# Replacements in an antibody Fv against a nuclear transport factor 2 family protein

The target, from Actinomycetota: MATVSQADEHAIRHVIDSAYRSLAFDPGDEPDWQAFSSPFDDRAVLALRVFPQDAQVRVLDLAEYAQAQMGNGLKEQGYSEEPGQGTIEVFGDIALVRQFFTMVFVDRRVSAIDVFSLARIDGAWRIVAVVSDLA

The starting Fv: VH: QVQLQESGPGLVAPSQSLSITCTVSGFKSANRYFNWVRQPPGKGLEWLGMIWVLGSTDYNSALKSRLSISKDNSKSQVFLKMNSLHTDDTARYYCAREKGDTLKYWGQGTTLTVSS VL: DIVLTQSPASLSASVGETVTITCRASGNVLNFLAWYQQKQGKSPQLLVYSTSNLVDGVPSRFSGSGSGTQYSLKINSLQPEDFGSYYCQHDASYPLTFGGGTKLEIK

This is the structural model for those sequences.
């Protein structure tokens, strides 16, 4: 049974939103990778397609994700994301978020879903895993 | 250089509505997040809300029933509308643009006085 | 809402002194803590983000530190241009909130 708290849901929503906002950057720039990493546990795992057209899901840590994300011309284009509909389930000190979002590229927009696993660590919600695919 | 410039009515009577425009230059404004912050005279800063790149919004819950933030990406403009003004809505209103999780770029602000 | 309490509310110091301004949060802000400087009649200027990262162009005499609910801004060897108001701000939950400010004046 999920135990839901208004304060926990608000905190988790904001942690997720911070990660999405931190990925945005102008052409010729890059994300603030320290800001992006802050809501994550240092050992967090990301299993995702780095770009929508990639044939395979890759399993990455935060540093590998940051390096891969800067490939394929993205730095020259700029990038942003916007969360859409999602659900949050809280179970004591752990949580699951299913979050639809839109990747915004210079020439197209791509819908996807992130599934976040979170834990309360030292009194704060942190992302411990993200798995994603196209929607 | 990124520049943000607010423009608004200056003086408004209580119970009326406010509309402030933030005009953005120096970057493509369509693909960024914008925030509104206000500062009453001699007091601190209060976050009002933000708008995401595709138009979704998040508002300060204390003010949510009276606020509307929107944008026109083709004009590089972000709009703040506030209804049912009170005299304690008197403040300098700023738009601000994020880098990472902070408000790096600020406009000069525009002063709103709510007075009968 | 997370309340940020800044101390002191005002501070007088001489050029060359070192000062520390503190910001205590009513809940964990996950190092999503920024510091702004505001000169009289001007908009706020970002100095420090994510607790300890200096914005490009900010002098190295500024440093931020902290974690959890306790954060600090330290200014070494104050210069004339450092006088003004300082605000902390968190981005750990909605609404974003600012501290009440610290006015730093020349002695």

The site spanned target helices around His14 and Arg21, strands around Glu82, and an acidic loop containing Asp26, Asp29 and Asp32. Numbering runs sequentially along each chain. All structures and outcomes were computer predictions, with binding judged from the modelled interface and never measured.

## Step 1: heavy-chain Arg32→Tyr

Arg32→Tyr in CDR-H1 was predicted to be severely damaging. The arginine had formed a salt bridge with target Asp26, but the variant could not be placed reliably, so the cause remained unclear.

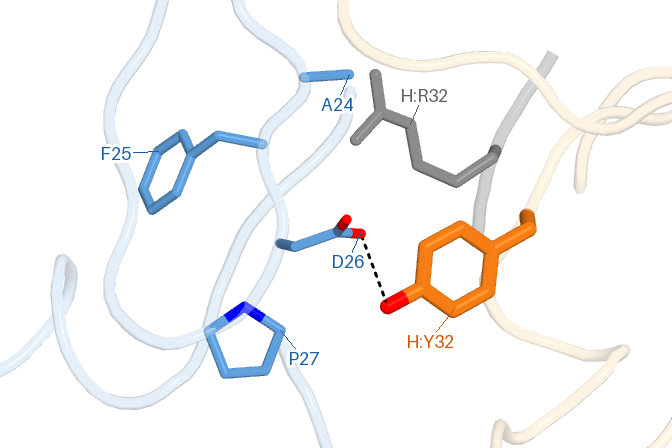
Heavy-chain Arg32→Tyr near target Asp26, with the old side chain gray, the new one orange and target residues blue. The close-ups each come from a single predicted structure, whose polar contacts are dashed; the text follows the consensus of the predictions, so the two can differ.

## Step 2: heavy-chain Ser56→Ile and light-chain Phe32→Gly

With Ser56→Ile in CDR-H2 and Phe32→Gly in CDR-L1, the modelled interface deteriorated. Isoleucine kept the backbone hydrogen bond to target Glu82 but exchanged the hydroxyl's bond for packing. Glycine gave up the ring's contacts with target Ser38 and Pro39. Either loss could have been responsible.

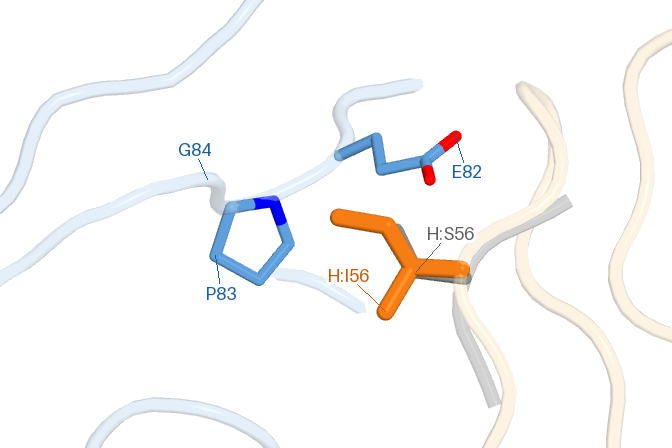
Heavy-chain Ser56→Ile beside target Glu82 and Pro83.

## Step 3: heavy-chain Gly100→Asn

Gly100→Asn in CDR-H3 was predicted to be neutral and was not kept. Asparagine rested against target Asp32, which glycine had only grazed. A hydrogen bond to target Ser22 appeared elsewhere while those to Glu30 and Gln34 disappeared, perhaps an even trade.

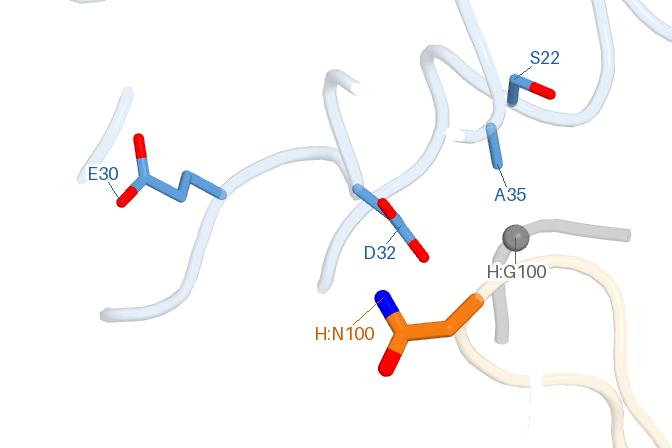
Heavy-chain Gly100→Asn with target Ser22, Glu30 and Asp32.

## Step 4: heavy-chain Tyr33→Thr and Leu54→Phe

The predicted effect of Tyr33→Thr in CDR-H1 with Leu54→Phe in CDR-H2 was strongly negative. Tyrosine had contacted target Arg21, Ala24 and Glu81, while leucine lay against Glu82, Thr102, Val104 and Arg109. No dependable complex emerged, and neither replacement could be blamed individually.

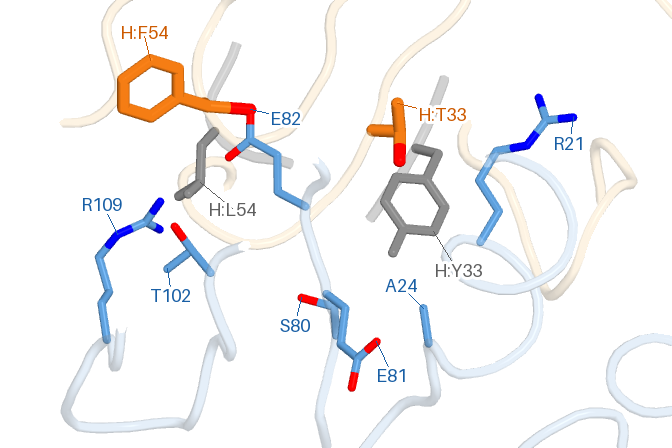
Heavy-chain Tyr33→Thr and Leu54→Phe among target Arg21, Glu82 and Thr102.

## Step 5: light-chain Asp91→Ser

Asp91→Ser in CDR-L3 was predicted to impair binding. Aspartate had hydrogen-bonded to target His14 and paired with Arg21, whereas serine offered only a backbone hydrogen bond to that arginine. Heavy-chain Glu98 also lost its salt bridge there, suggesting that the aspartate organized a wider polar network.

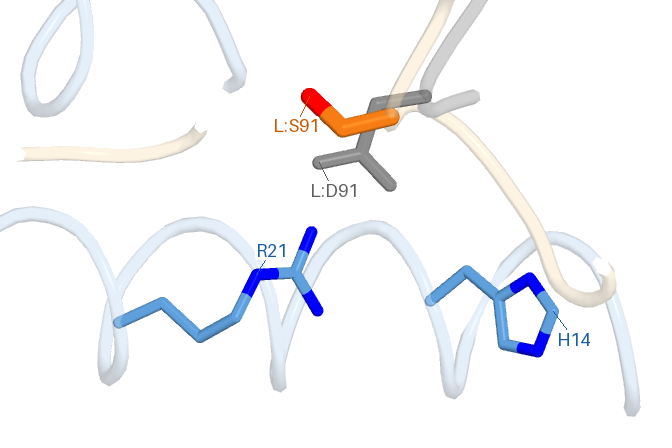
Light-chain Asp91→Ser with target His14 and Arg21.

## Step 6: heavy-chain Arg32→Pro

Arg32→Pro in CDR-H1 was predicted to be advantageous and became the running best. Proline made no lasting target contact, so this position's salt bridge to Asp26 was dispensable. Heavy-chain Val53 now reached target Ser80, and heavy-chain Asp101 hydrogen-bonded to target Ser18. Proline's restricted backbone may have favored a better loop shape.

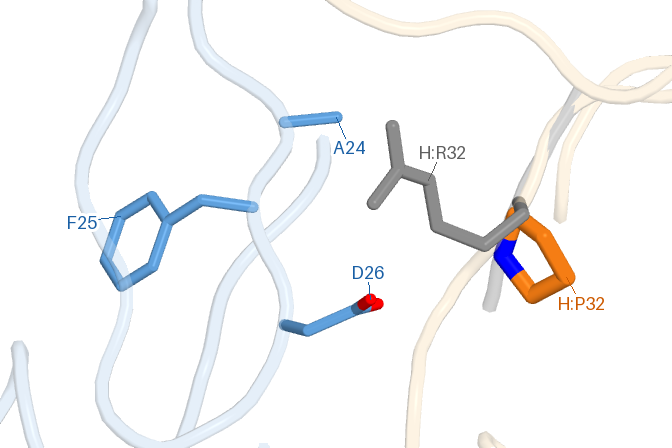
Heavy-chain Arg32→Pro near target Ala24, Phe25 and Asp26.

## Step 7: heavy-chain Tyr33→Leu

Tyr33→Leu in CDR-H1 was predicted to be tolerated, leaving the running best unchanged. Leucine still packed against target Arg21 but lost the contact with Ala24 and the hydrogen bond to Glu81's backbone. Nonpolar contact with the arginine apparently sufficed.

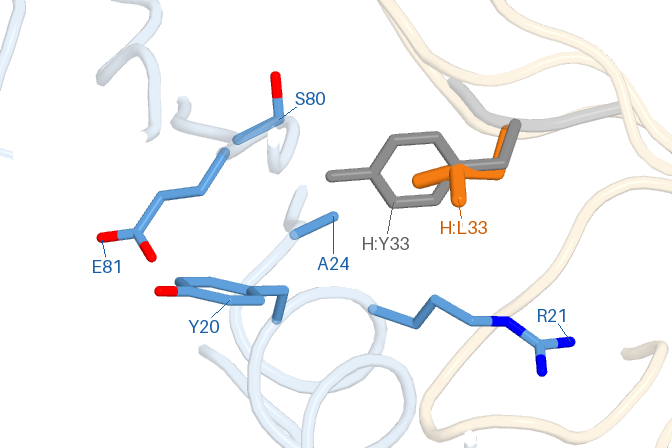
Heavy-chain Tyr33→Leu beside target Arg21, Ala24 and Glu81.

## Step 8: light-chain Asn28→Lys

Asn28→Lys in CDR-L1 made little predicted difference and was dropped. Asparagine had scarcely reached the target, while lysine met Gly123 and hydrogen-bonded to Asp122's backbone. The cost of ordering a flexible side chain may have offset these contacts.

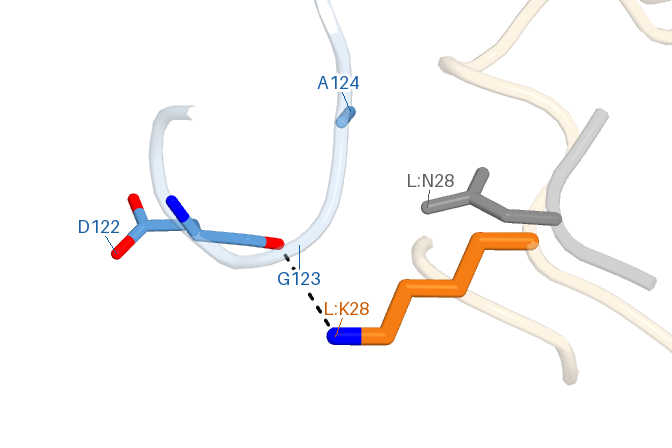
Light-chain Asn28→Lys near target Asp122 and Gly123.

## Step 9: light-chain Tyr94→Phe

The modelled interface held level with Tyr94→Phe in CDR-L3, and tyrosine stayed. The ring remained against target His14, although hydrogen bonds to His14 and Asp17 vanished. The hydroxyl therefore seemed to add little overall.

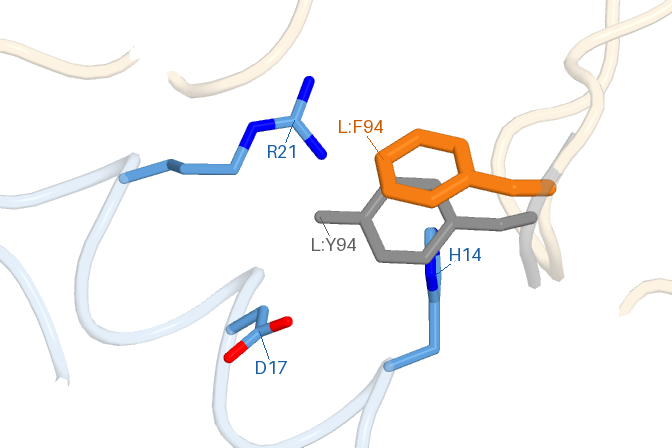
Light-chain Tyr94→Phe with target His14 and Asp17.

## Step 10: heavy-chain Asp101→His

Asp101→His in CDR-H3 was predicted to improve binding and was carried forward. Aspartate had hydrogen-bonded to target Ser18 and formed a salt bridge with Arg21. Histidine packed against both and hydrogen-bonded to target Ser22 and the Ser18 backbone. With two other binder carboxylates available to that arginine, a polar ring was plausibly more useful than another charge.

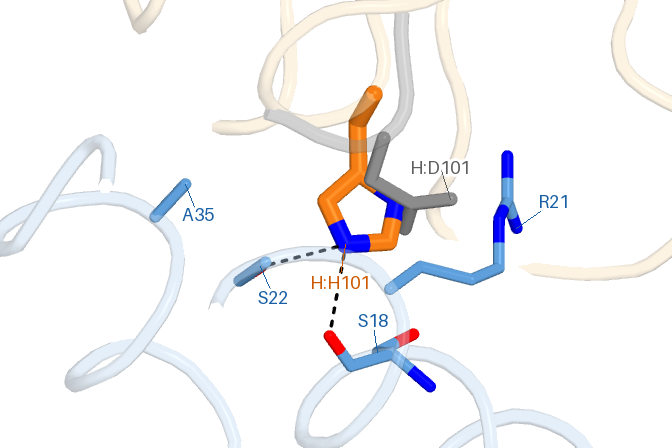
Heavy-chain Asp101→His among target Ser18, Arg21 and Ser22.

## Step 11: heavy-chain Tyr33→Met and light-chain Tyr49→Lys

Together, Tyr33→Met in CDR-H1 and Tyr49→Lys in the framework had a positive predicted effect, and both joined the running best. Methionine, like leucine earlier, kept only the packing against target Arg21. Lysine turned a packing contact with target Asp32 into a salt bridge. Charge complementarity could explain the gain, but neither replacement was tested alone.

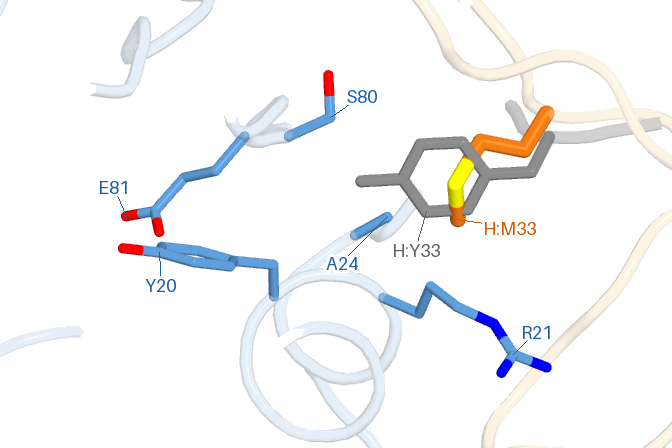
Heavy-chain Tyr33→Met beside target Arg21, Ala24 and Glu81.

## Step 12: heavy-chain Trp52→Phe

Trp52→Phe in CDR-H2 was predicted to be damaging. Tryptophan had stretched from target Asp17, Tyr20 and Arg21 on the helix to Glu82 and Pro83 on the strand. Phenylalanine lost the first two, probably because its ring was too small to cover the patch.

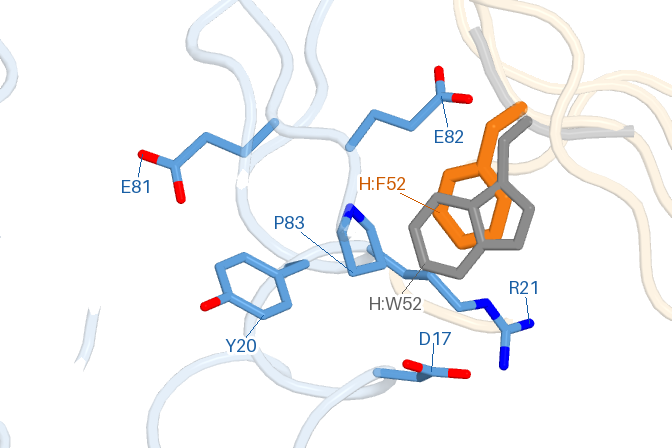
Heavy-chain Trp52→Phe with target Asp17, Tyr20, Arg21 and Pro83.

## Step 13: heavy-chain Trp52→His

The modelled interface deteriorated with Trp52→His in CDR-H2. Of tryptophan's target partners, histidine merely brushed Arg21 and Glu82, and heavy-chain Ser56 lost its backbone bond to that glutamate. This again pointed to a need for a broad ring.

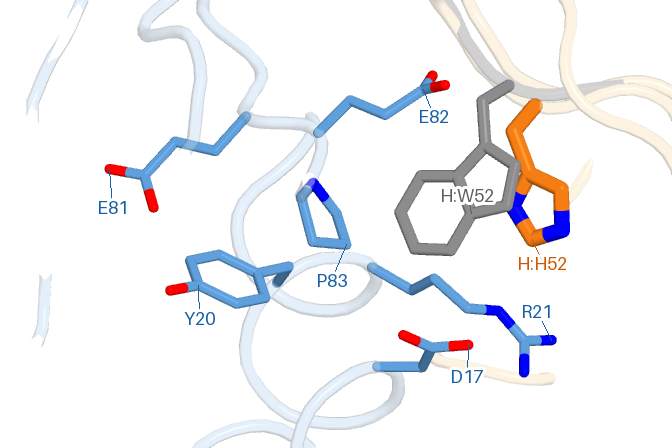
Heavy-chain Trp52→His with target Tyr20, Arg21 and Glu82.

## Step 14: light-chain Ser50→Glu

Ser50→Glu in CDR-L2 was predicted to be tolerated but was not adopted. Serine had only skimmed target Gln34, whereas glutamate lay against Gln34 and Ala35 and hydrogen-bonded to Ser38. Stripping water from the carboxylate may have cancelled the benefit.

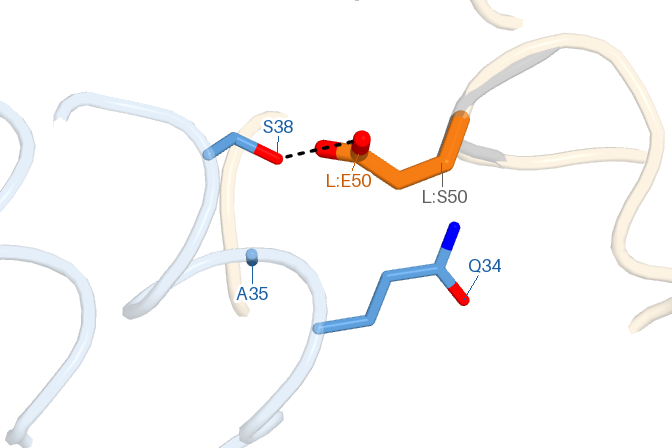
Light-chain Ser50→Glu beside target Gln34, Ala35 and Ser38.

## Step 15: heavy-chain Asn31→Tyr

Asn31→Tyr in CDR-H1 left predicted binding about the same, so the running best stood. Asparagine had made marginal contact with target Ser80, and tyrosine found no stable partner, consistent with a peripheral position.

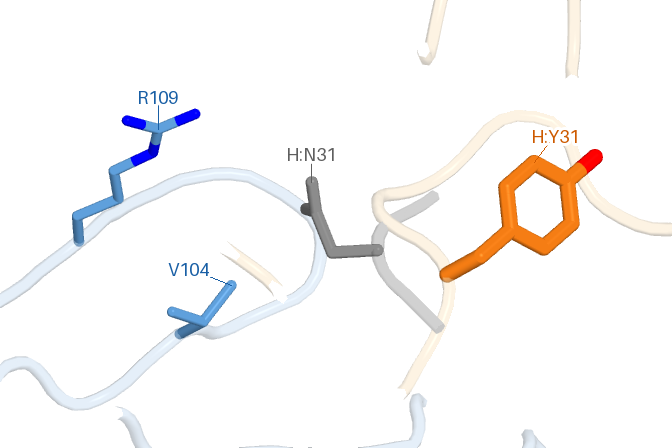
Heavy-chain Asn31→Tyr with target Val104 and Arg109.

## Step 16: heavy-chain Trp52→Phe and Leu54→Lys

Combining Trp52→Phe and Leu54→Lys in CDR-H2 was predicted to impair binding greatly. Phenylalanine retained only target Arg21. Lysine touched target Glu82 without forming a salt bridge, and lost leucine's backbone bond and its packing against Thr102, Val104 and Arg109. Since Trp52→Phe alone had cost less, lysine probably added to the damage.

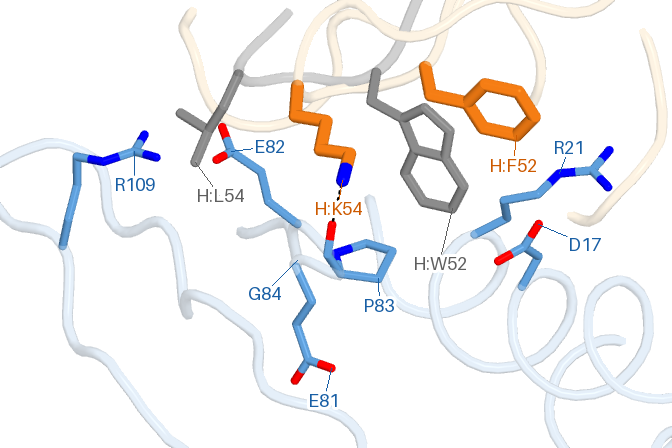
Heavy-chain Trp52→Phe and Leu54→Lys among target Arg21, Glu82 and Arg109.

## Step 17: heavy-chain Leu54→Met and light-chain Asp91→Glu

For Leu54→Met in CDR-H2 with Asp91→Glu in CDR-L3, the predicted effect was negative. Methionine reproduced leucine's contacts, but glutamate lost the hydrogen bonds to target His14 and the salt bridge with Arg21. The longer acid was thus the likelier cause, although it was not tested separately.

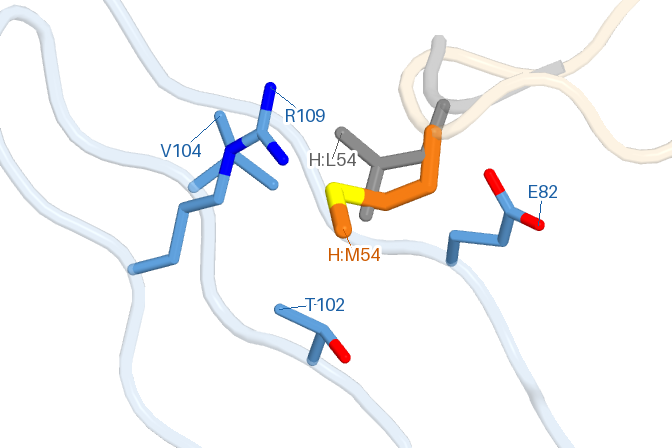
Heavy-chain Leu54→Met with target Glu82, Thr102, Val104 and Arg109.

## The final design

The overall best came from step 11: VH: QVQLQESGPGLVAPSQSLSITCTVSGFKSANPMFNWVRQPPGKGLEWLGMIWVLGSTDYNSALKSRLSISKDNSKSQVFLKMNSLHTDDTARYYCAREKGHTLKYWGQGTTLTVSS VL: DIVLTQSPASLSASVGETVTITCRASGNVLNFLAWYQQKQGKSPQLLVKSTSNLVDGVPSRFSGSGSGTQYSLKINSLQPEDFGSYYCQHDASYPLTFGGGTKLEIK

It carried heavy-chain Arg32→Pro, Tyr33→Met and Asp101→His, plus light-chain Tyr49→Lys. Its interface was modelled with confidence, and its predicted binding was far better than at the start.

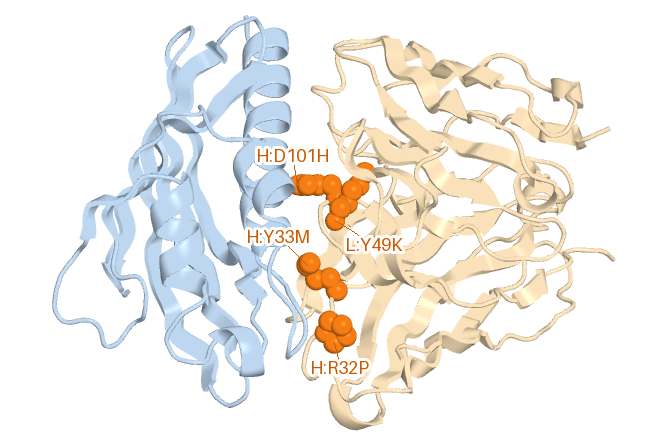
The final complex, with the target pale blue, the binder pale orange and the changed side chains as orange spheres.

## What this target wants from a binder

The predictions favored a core built around target Arg21 and Glu82. Heavy-chain Trp52 supplied a broad ring between helix and strand, heavy-chain Leu54 supplied aliphatic packing, and the CDR-H2 backbone hydrogen-bonded to the glutamate. The arginine paired with heavy-chain Glu98 and the short carboxylate of light-chain Asp91, which also held target His14.

Around that core, they favored proline at heavy-chain 32 and histidine at heavy-chain 101. Methionine at heavy-chain 33 and lysine at light-chain 49 were favored as a pair, with the lysine joining heavy-chain Arg97 and Lys99 in presenting positive charge to the target's acidic loop.

They disfavored smaller rings at heavy-chain 52, tyrosine at heavy-chain 32 and serine at light-chain 91. Paired replacements also cast doubt on glutamate at light-chain 91, glycine at light-chain 32, and heavy-chain Thr33, Phe54, Lys54 and Ile56. Extra contacts from light-chain 28 or 50 brought no predicted gain.